The target is a cupin domain-containing protein from Nonomuraea. Its site consists mainly of a loop rich in proline and glycine, together with a short helix and nearby charged residues.

Target sequence: MPIVLSPEDVVSHDTDARRIWRLLTPETCGANLGAVAGLVAYKYRSPADEPPAGQLGEGHARAEFYYVTQGAGVVRTPAERLEIAAGQAFVIEAGIPHTIWSDQPDQPVLTFYVSLK

The binder is an antibody Fv, which starts as: VH: DVQLQESGPSLVKPSQTLSLTCSVTGDSITSNHRSWIRKFPGNRLEYMGYVSYSGSTYYNPSLKSRISITRDTSKNQYYLDLNSVTTEDTATYYCANGNFAYWGQGTLVTVSA VL: DIVLTQSPATLSVTPGNSVSLSCRASQSIYNELHWYQQKSHESPRLLIKAASTLMSGIPSRFSGSGSGTDFTLSINSVETEDFGMYFCQQVLTKLSTFGGGTKLEIK

In silico complex, binder last:
């Protein structure tokens, strides 16, 4: 039987930049899960608060896969600044610095992410 | 209104550790990278490093193991420690946001015997 | 390290005239260049981010142009409040670097 989880089933990890629900993990789904997955709500950043290429968040050891479920925002890597919106998917390759934020003052951009082991 | 303010001693003896505090108001220090920059006599600016929104650090290679940048999120403050100072470390020290839109007023630190 | 070279080192101008300040990078930094004004006993004030984007609250007489290695800060009709030091900063890499500055002074 597949395990079915929603945000209400886990404790979120909240920061000033984002709220994270780690839904599919070895703890919730068993030790042989080959990935972790969940939801992230990225908070708004005004244009004045956008980071330059040298000040982006650190890259991850593995590629991360994203699907935008709600809202609109920006993904910034050293090479690109790309607008994203609900219904779109993208990949951040392993090791690539990046930062994601909402471009809408009153709404986060919500993503489903998958990070491989 | 975002404001940053440096504080600490204005005089440090050679071989000691220079320690400064940046107090941030109007913004959480975990919302951005938090940087230290210094300006030497003669108007030369040097980027020293940052502590990231997640707590990882980057340091200017010229400062190597002499520099440490830390933070205390409960006080909304971040810190600069520079070990083994010499008179060549005399400078005005600034804290700044990672987008460089907000800077503290600067604090002059003199290293003198 | 990416070296930024600012010229001229000093620029004397009569208020009302227009000026251009140059910043040249030792390698391409695309558009990842910031411009600052710094007056005596003040912290740097960010004027232009990303080569050409004017910061909120900065007078429209300031503008930035260029990409790659050659960048220009222009001040149209200089006012007396504009005198002071001007710095460029590359923000492409984690090790950010600054130019040596241009002093804008009254003629």
């Amino acid at each position: 039987m597949p395990i079915v989880l929603s945000p209400e089933d886990v404790v979120s990890h909240d920061t000033d930049a984002r709220r994270i629900w780690r839904l599919l993990t070895p703890e919730t789904c068993g030790a042989n899960l080959g990935a972790v997955a969940g939801l992230v709500a990225y908070k708004y950043r005004s244009p004045a608060d956008e980071p330059p290429a040298g000040q982006l968040g650190e890259g991850h050891a593995r590629a991360e896969f994203y699907y935008v479920t709600q809202g609109a925002g920006v993904v910034r890597t050293p090479a690109e600044r790309l607008e994203i919106a609900a219904g779109q998917a993208f990949v951040i390759e392993a090791g690539i610095p990046h930062t994601i934020w909402s471009d809408q003052p009153d709404q986060p951009v919500l993503t489903f992410y998958v990070s491989l082991k | 209104d975002v404001q940053l303010q440096e504080s600490g001693p204005s005089l440090v003896k050679p071989s000691q550790t220079l320690s400064l505090t940046c107090s941030v108001t109007g913004d959480s220090i975990t919302s951005n990278h938090r940087s230290w920059i210094r300006k030497f006599p003669g108007n030369r600016l040097e980027y020293m490093g940052y502590v990231s929104y997640s707590g990882s650090t980057y340091y200017n290679p010229s400062l190597k193991s002499r520099i440490s940048i830390t933070r205390d999120t409960s006080k909304n403050q971040y810190y600069l420690d520079l070990n083994s100072v010499t008179t060549e470390d005399t400078a005005t020290y600034y804290c700044a946001n990672g987008n460089f839109a907000y800077w503290g007023q600067g604090t002059l630190v003199t290293v003198s015997a | 390290d990416i070296v930024l070279t600012q010229s001229p080192a000093t620029l004397s101008v009569t208020p009302g005239n227009s000026v251009s300040l140059s910043c040249r990078a030792s390698q391409s930094i695309y558009n990842e260049l910031h411009w600052y004004q710094q007056k005596s006993h003040e912290s740097p004030r960010l004027l232009i981010k990303a080569a050409s984007t004017l910061m909120s609250g900065i007078p429209s007489r300031f503008s930035g142009s260029g990409s790659g290695t050659d960048f220009t800060l222009s001040i149209n009709s200089v006012e007396t409040e504009d005198f002071g030091m001007y710095f460029c900063q590359q923000v492409l890499t984690k090790l950010s670097t600054f130019g040596g500055g241009t002093k804008l002074e009254i003629k």

Numbering runs sequentially along each chain, not by an antibody scheme. All structures and outcomes here are computed, not measured. Each trial mutates the working design, the best one so far.

Does light-chain Y30→K, at a CDR-L1 position with no stable target contact, make this binder stickier to the target?

Prediction: Yes, stickier, and the mutation joins the working design. The lysine only grazes target P78, so the contacts do not explain the gain.

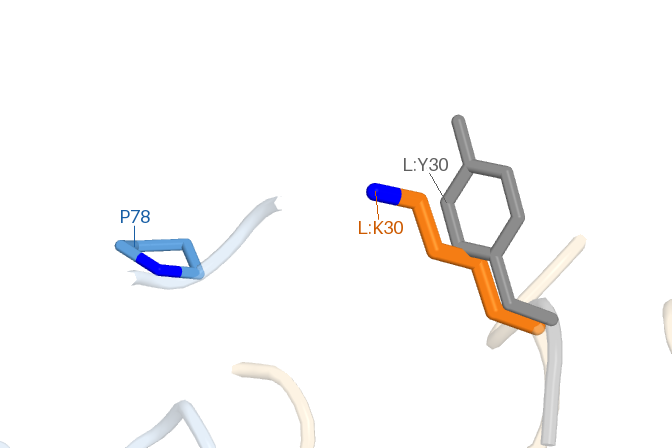
Light-chain Y30→K near target P78, with the old side chain gray, the new one orange and target residues blue. Only one of the repeated predictions is pictured each time, with dashes for its possible hydrogen bonds; the description keeps to bonds found in a majority of the models.

True or false: heavy-chain H33→F with light-chain L92→W/K94→P makes a weaker binder. The histidine hydrogen-bonds to the backbone of target Q55 and L56, the leucine's backbone bonds to target G54, and the lysine brushes G54 and E58.

Prediction: True, it becomes weaker. The phenylalanine lies against target Q55, L56 and G57 and the tryptophan against A53, but those hydrogen bonds disappear, and heavy-chain Y53 leaves target G57. The new packing may not repay these losses.

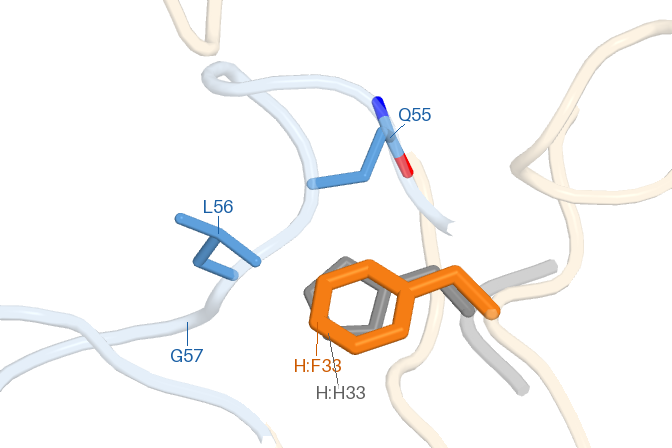
Heavy-chain H33→F with target Q55, L56 and G57.

What is the expected affinity change for light-chain K94→E alone, which reverses a charge lightly touching target G54 and E58?

Prediction: A decrease. The glutamate skims target G54 and G57, while heavy-chain N99 loses its hold on target D49. A negative charge may be unwelcome near target E58.

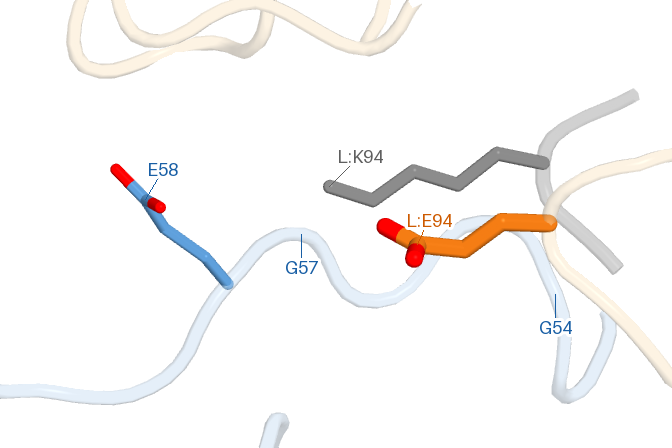
Light-chain K94→E with target G54, G57 and E58.

Can you tell me whether heavy-chain N32→K with light-chain T93→S/K94→P damages the interface? The asparagine grazes target R45 and D49, and both light-chain residues graze target G54.

Prediction: Yes, binding likely suffers. The new lysine rests against target D49, but heavy-chain H33 shifts a hydrogen bond from target L56 to G57, and heavy-chain Y53 loses its packing. The loop may sit less well, though no single mutation can be blamed.

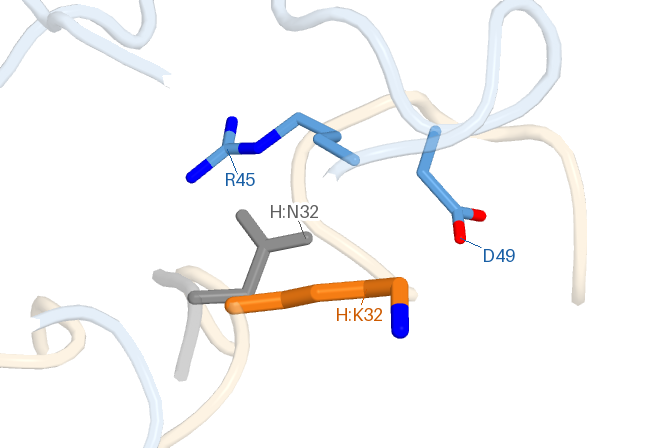
Heavy-chain N32→K with target R45 and D49.

Which direction does affinity move with light-chain L92→W/T93→S/K94→P? All three CDR-L3 residues border target G54, the leucine bonding to it backbone to backbone.

Prediction: Sharply downward. No reliable bound structure emerges. Changing three consecutive residues, one to proline, may distort the backbone that meets the target loop.

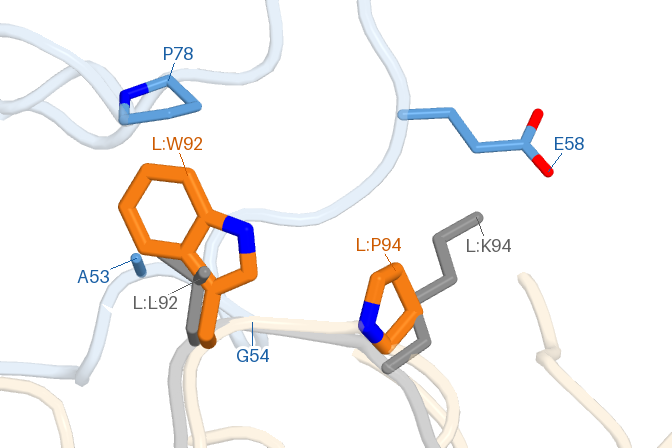
Light-chain L92→W/K94→P with target A53, G54, E58 and P78.

How would heavy-chain T30→S/S31→N with light-chain E32→I change engagement with the target? The threonine lies by target D16, and the serine has a backbone hydrogen bond with R45. The glutamate bonds to the backbone of target A53 and forms a salt bridge with R76.

Prediction: It greatly weakens engagement, and the binder's placement becomes uncertain. Isoleucine can make neither of the glutamate's polar contacts, a plausible cause, although the heavy-chain mutations may contribute.

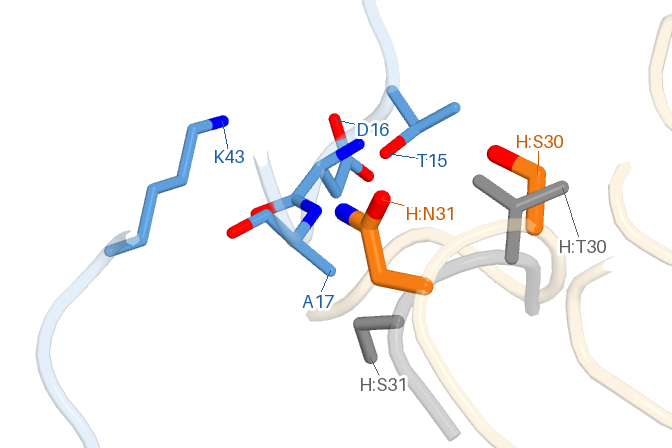
Heavy-chain T30→S/S31→N, laid onto the working design's pose, with target T15, D16, A17 and K43.

Does heavy-chain F100→L, replacing a CDR-H3 ring that rests against target P52 and Q55, make the binder stickier?

Prediction: No, far less sticky, with no dependable binding arrangement. Because this mutation comes alone, the loss traces to this position. Leucine is also hydrophobic, so the ring's size and flat face probably matter, as they often do against proline.

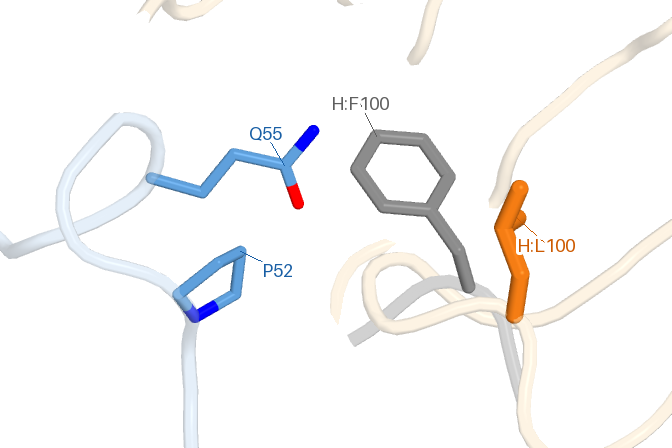
Heavy-chain F100→L with target P52 and Q55.

True or false: heavy-chain N32→K/N99→S with light-chain L92→W weakens binding. Heavy-chain N32 grazes target R45 and D49, heavy-chain N99 hydrogen-bonds to target D49 and the A48 backbone, and the leucine pairs backbones with target G54.

Prediction: False, it becomes a stronger binder, and all three mutations are kept. The lysine forms a salt bridge with target D49, which also gains a hydrogen bond from heavy-chain N97. The serine preserves the bond to target A48, and the tryptophan covers A53 while retaining the G54 bond. The same lysine makes no salt bridge in its earlier trial, so the smaller serine may give it room.

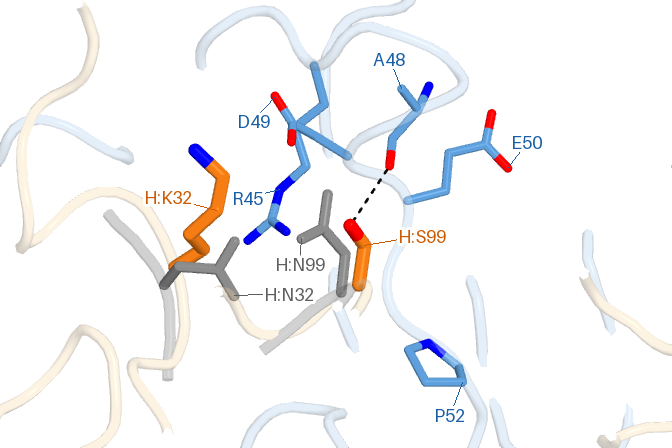
Heavy-chain N32→K/N99→S with target R45, A48, D49, E50 and P52.

What is the expected affinity change for heavy-chain S35→Q/Y50→F/F100→M? The first two residues lightly touch target Q55, while the third presses against P52 and Q55.

Prediction: A large decrease. The glutamine hydrogen-bonds to target Q55 and the new phenylalanine leans on it, but methionine finds no lasting contact, and light-chain W92 loses its bond to target G54. Losing the CDR-H3 ring probably outweighs the additions.

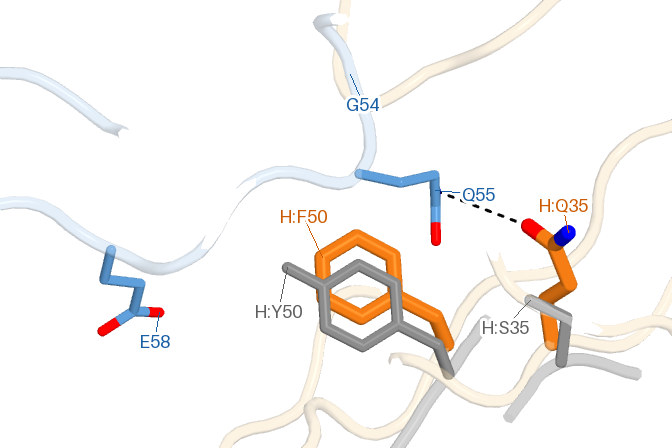
Heavy-chain S35→Q/Y50→F with target G54, Q55 and E58.

Would heavy-chain S28→D/S35→F/F100→R damage the interface? The original residues respectively hydrogen-bond to target D16, brush Q55, and lie against P52 and Q55.

Prediction: Yes, binding likely suffers badly, and the complex cannot be modelled with confidence. Removing the ring again is one likely cause, and putting an aspartate beside target D16 may add repulsion.

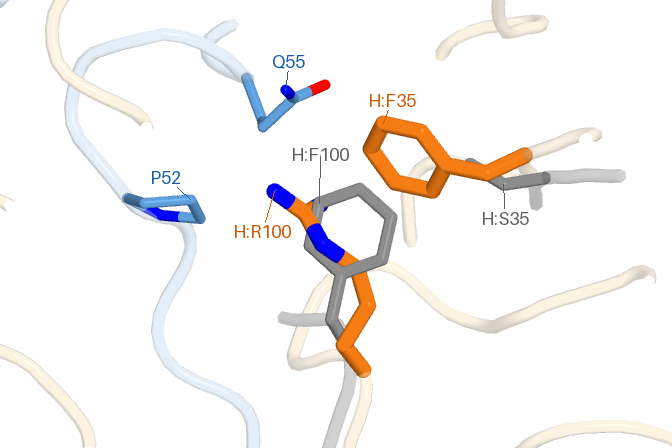
Heavy-chain S35→F/F100→R with target P52 and Q55.

Which way does affinity move with heavy-chain S35→T and light-chain E32→F/T93→L? The glutamate holds target A53 and R76, whereas the serine and threonine only skim Q55 and G54, respectively.

Prediction: Steeply downward, with no trustworthy placement on the target. A second large loss involving light-chain E32 suggests that its polar contacts matter, though neither trial isolates it.

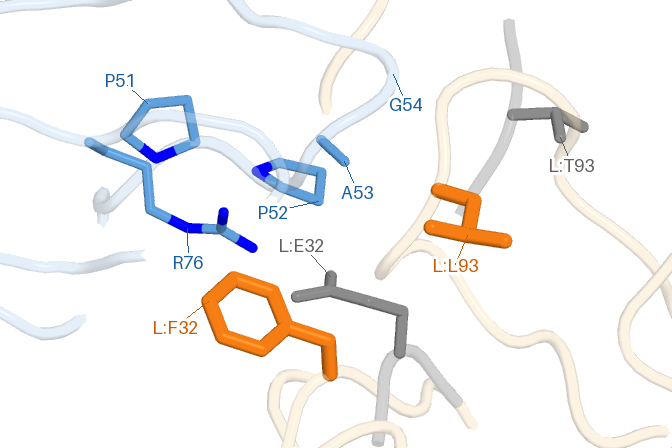
Light-chain E32→F/T93→L with target P51, P52, A53, G54 and R76.

How would heavy-chain G98→F with light-chain K49→Y/T93→K change engagement? The glycine sits by target P52 and Q55, the lysine hydrogen-bonds to the P47 backbone, and the threonine grazes G54.

Prediction: It weakens engagement severely, leaving no credible bound structure. A bulky ring in place of glycine could crowd the target loop or reshape CDR-H3, but the other mutations may share the blame.

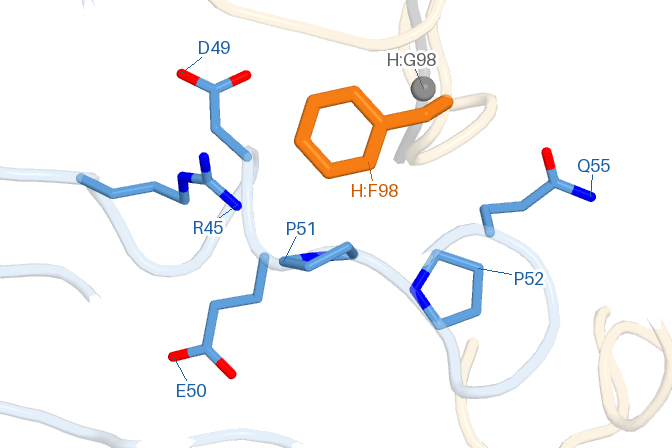
Heavy-chain G98→F with target R45, D49, E50, P51, P52 and Q55.

Does heavy-chain Y53→D, replacing a CDR-H2 tyrosine that leans on target G57, make the binder stickier?

Prediction: Yes, stickier, and the mutation is carried forward. The aspartate forms a salt bridge with target R18. That charge pair appears to be worth more than the tyrosine's packing, even though heavy-chain A101 also slips off target A48.

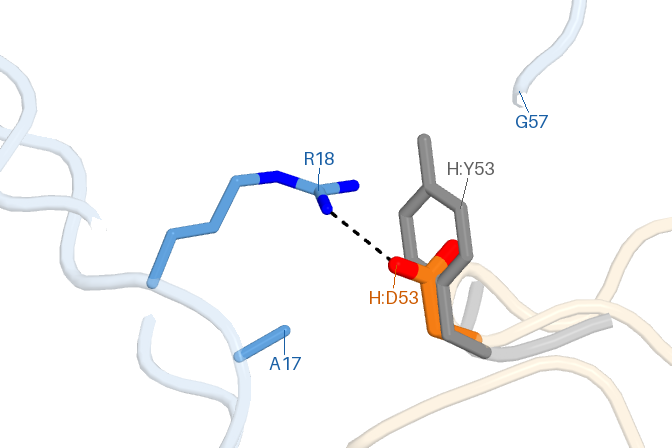
Heavy-chain Y53→D with target A17, R18 and G57.

True or false: heavy-chain T30→A/S35→L with light-chain K49→Q makes a weaker binder. The threonine and serine have slight contacts around target D16 and Q55, respectively, and the lysine bonds to the P47 backbone.

Prediction: False; binding barely shifts, and the working design stays as it is. All three new residues touch the target only faintly, and heavy-chain H33 gains a hydrogen bond to target Q55. The bond to target P47 seems dispensable, or its loss is offset.

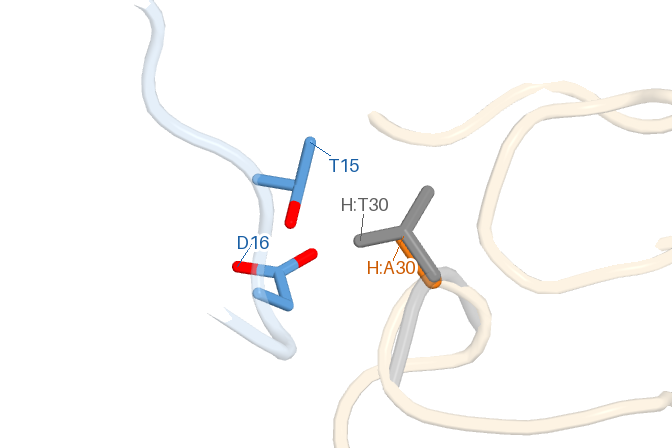
Heavy-chain T30→A with target T15 and D16.

What is the expected affinity change for heavy-chain F100→V/A101→T with light-chain V91→I? The phenylalanine and the light-chain valine both press on target P52, and the alanine brushes A48.

Prediction: A large decrease, with no reliable pose to inspect. Altering both partners of target P52 probably spoils the fit, in line with the other replacements of heavy-chain F100.

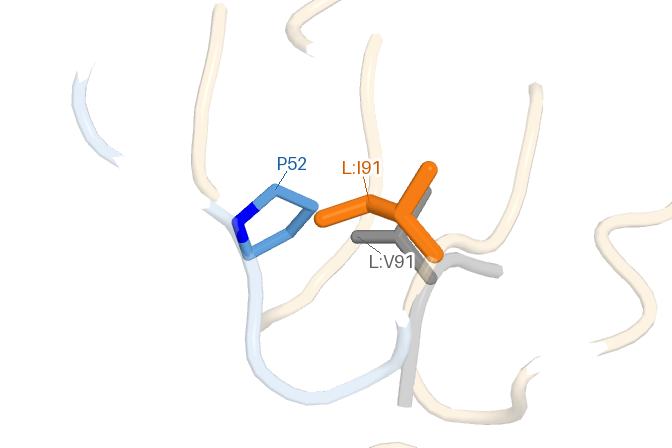
Light-chain V91→I with target P52.

Can you tell me whether heavy-chain H33→F with light-chain W92→L/K94→P damages the interface? The histidine bonds to the backbone of target Q55 and L56, the tryptophan covers A53 and P78, and the lysine grazes G54, Q55 and E58.

Prediction: No, it likely benefits binding, and all three enter the working design. The phenylalanine spans target Q55, L56 and G57, the restored leucine keeps the G54 backbone bond, and heavy-chain S35 gains a hydrogen bond to target Q55, though bonds to R45 and D49 are lost. In the earlier trial with this phenylalanine and proline, light-chain position 92 is tryptophan and the bond to target G54 breaks. That may explain the contrast, but the rest of the binder differs too.

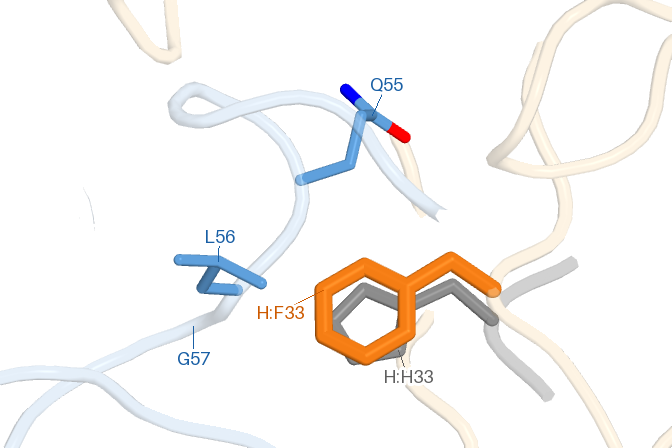
Heavy-chain H33→F with target Q55, L56 and G57.

Which direction does affinity move with light-chain H34→I, where the histidine just reaches target P52?

Prediction: Nowhere; it stays about the same, and the mutation is not kept. Isoleucine makes no consistent target contact, suggesting that the histidine's slight touch contributes little.

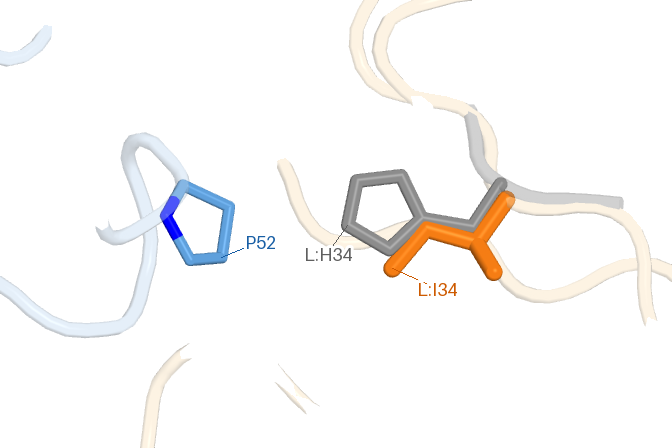
Light-chain H34→I with target P52.

How would light-chain V91→G/L92→Y/T93→S change engagement? The valine rests on target P52, both it and the leucine pair backbones with G54, and the threonine brushes G54.

Prediction: It weakens engagement. Glycine bonds to the backbone of target A53 and G54 but has no side chain to set against P52, and tyrosine loses the leucine's G54 bond. These losses probably outweigh the contacts gained elsewhere.

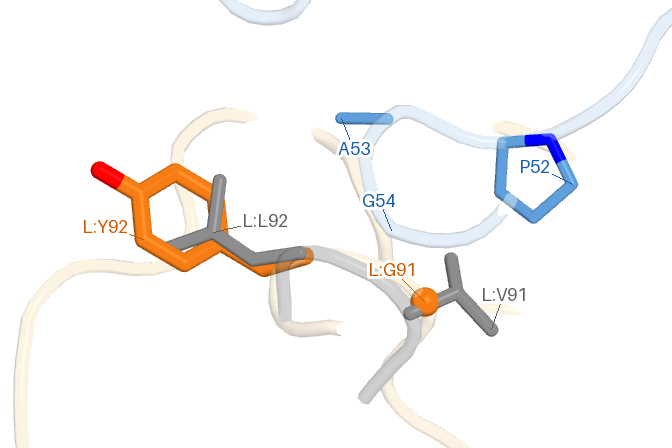
Light-chain V91→G/L92→Y with target P52, A53 and G54.

Which design is best overall?

Prediction: The one carrying heavy-chain N32→K/H33→F/Y53→D/N99→S and light-chain Y30→K/K94→P, with light-chain position 92 back to leucine. It is expected to bind far better than the starting design, and its interface is modelled with confidence.

Final sequence: VH: DVQLQESGPSLVKPSQTLSLTCSVTGDSITSKFRSWIRKFPGNRLEYMGYVSDSGSTYYNPSLKSRISITRDTSKNQYYLDLNSVTTEDTATYYCANGSFAYWGQGTLVTVSA VL: DIVLTQSPATLSVTPGNSVSLSCRASQSIKNELHWYQQKSHESPRLLIKAASTLMSGIPSRFSGSGSGTDFTLSINSVETEDFGMYFCQQVLTPLSTFGGGTKLEIK

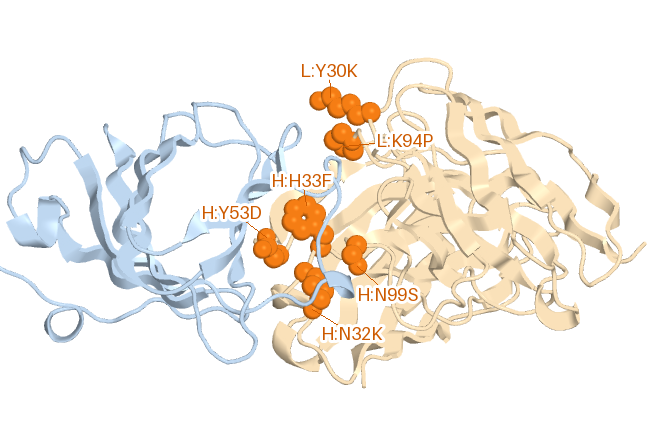
The whole final complex, with the target pale blue, the binder pale orange and side chains that differ from the start as orange spheres.

What does this target want from a binder?

The predictions favor a close fit around the target loop from P52 to G57. The clearest requirement is the aromatic ring of heavy-chain F100 against target P52 and Q55. Light-chain V91 adds a compact hydrophobic side chain beside it, and light-chain V91 and L92 pair backbones with target G54. Heavy-chain S35 and Y47 offer hydroxyls to target Q55, and heavy-chain F33 suits the loop in the final combination.

Around that core, the predictions favor complementary charges: heavy-chain D53 for target R18, heavy-chain K32 (alongside the small heavy-chain S99) for target D49, and light-chain E32 for target R76. Only the first of these is tested alone. Light-chain K30 is also favored, for no clear structural reason.

The predictions disfavor replacing heavy-chain F100 or putting glutamate at light-chain position 94. Less certainly, because the evidence comes from combined mutations, they disfavor a hydrophobic residue in place of light-chain E32, bulk at heavy-chain G98, and CDR-L3 changes that break a backbone bond to target G54.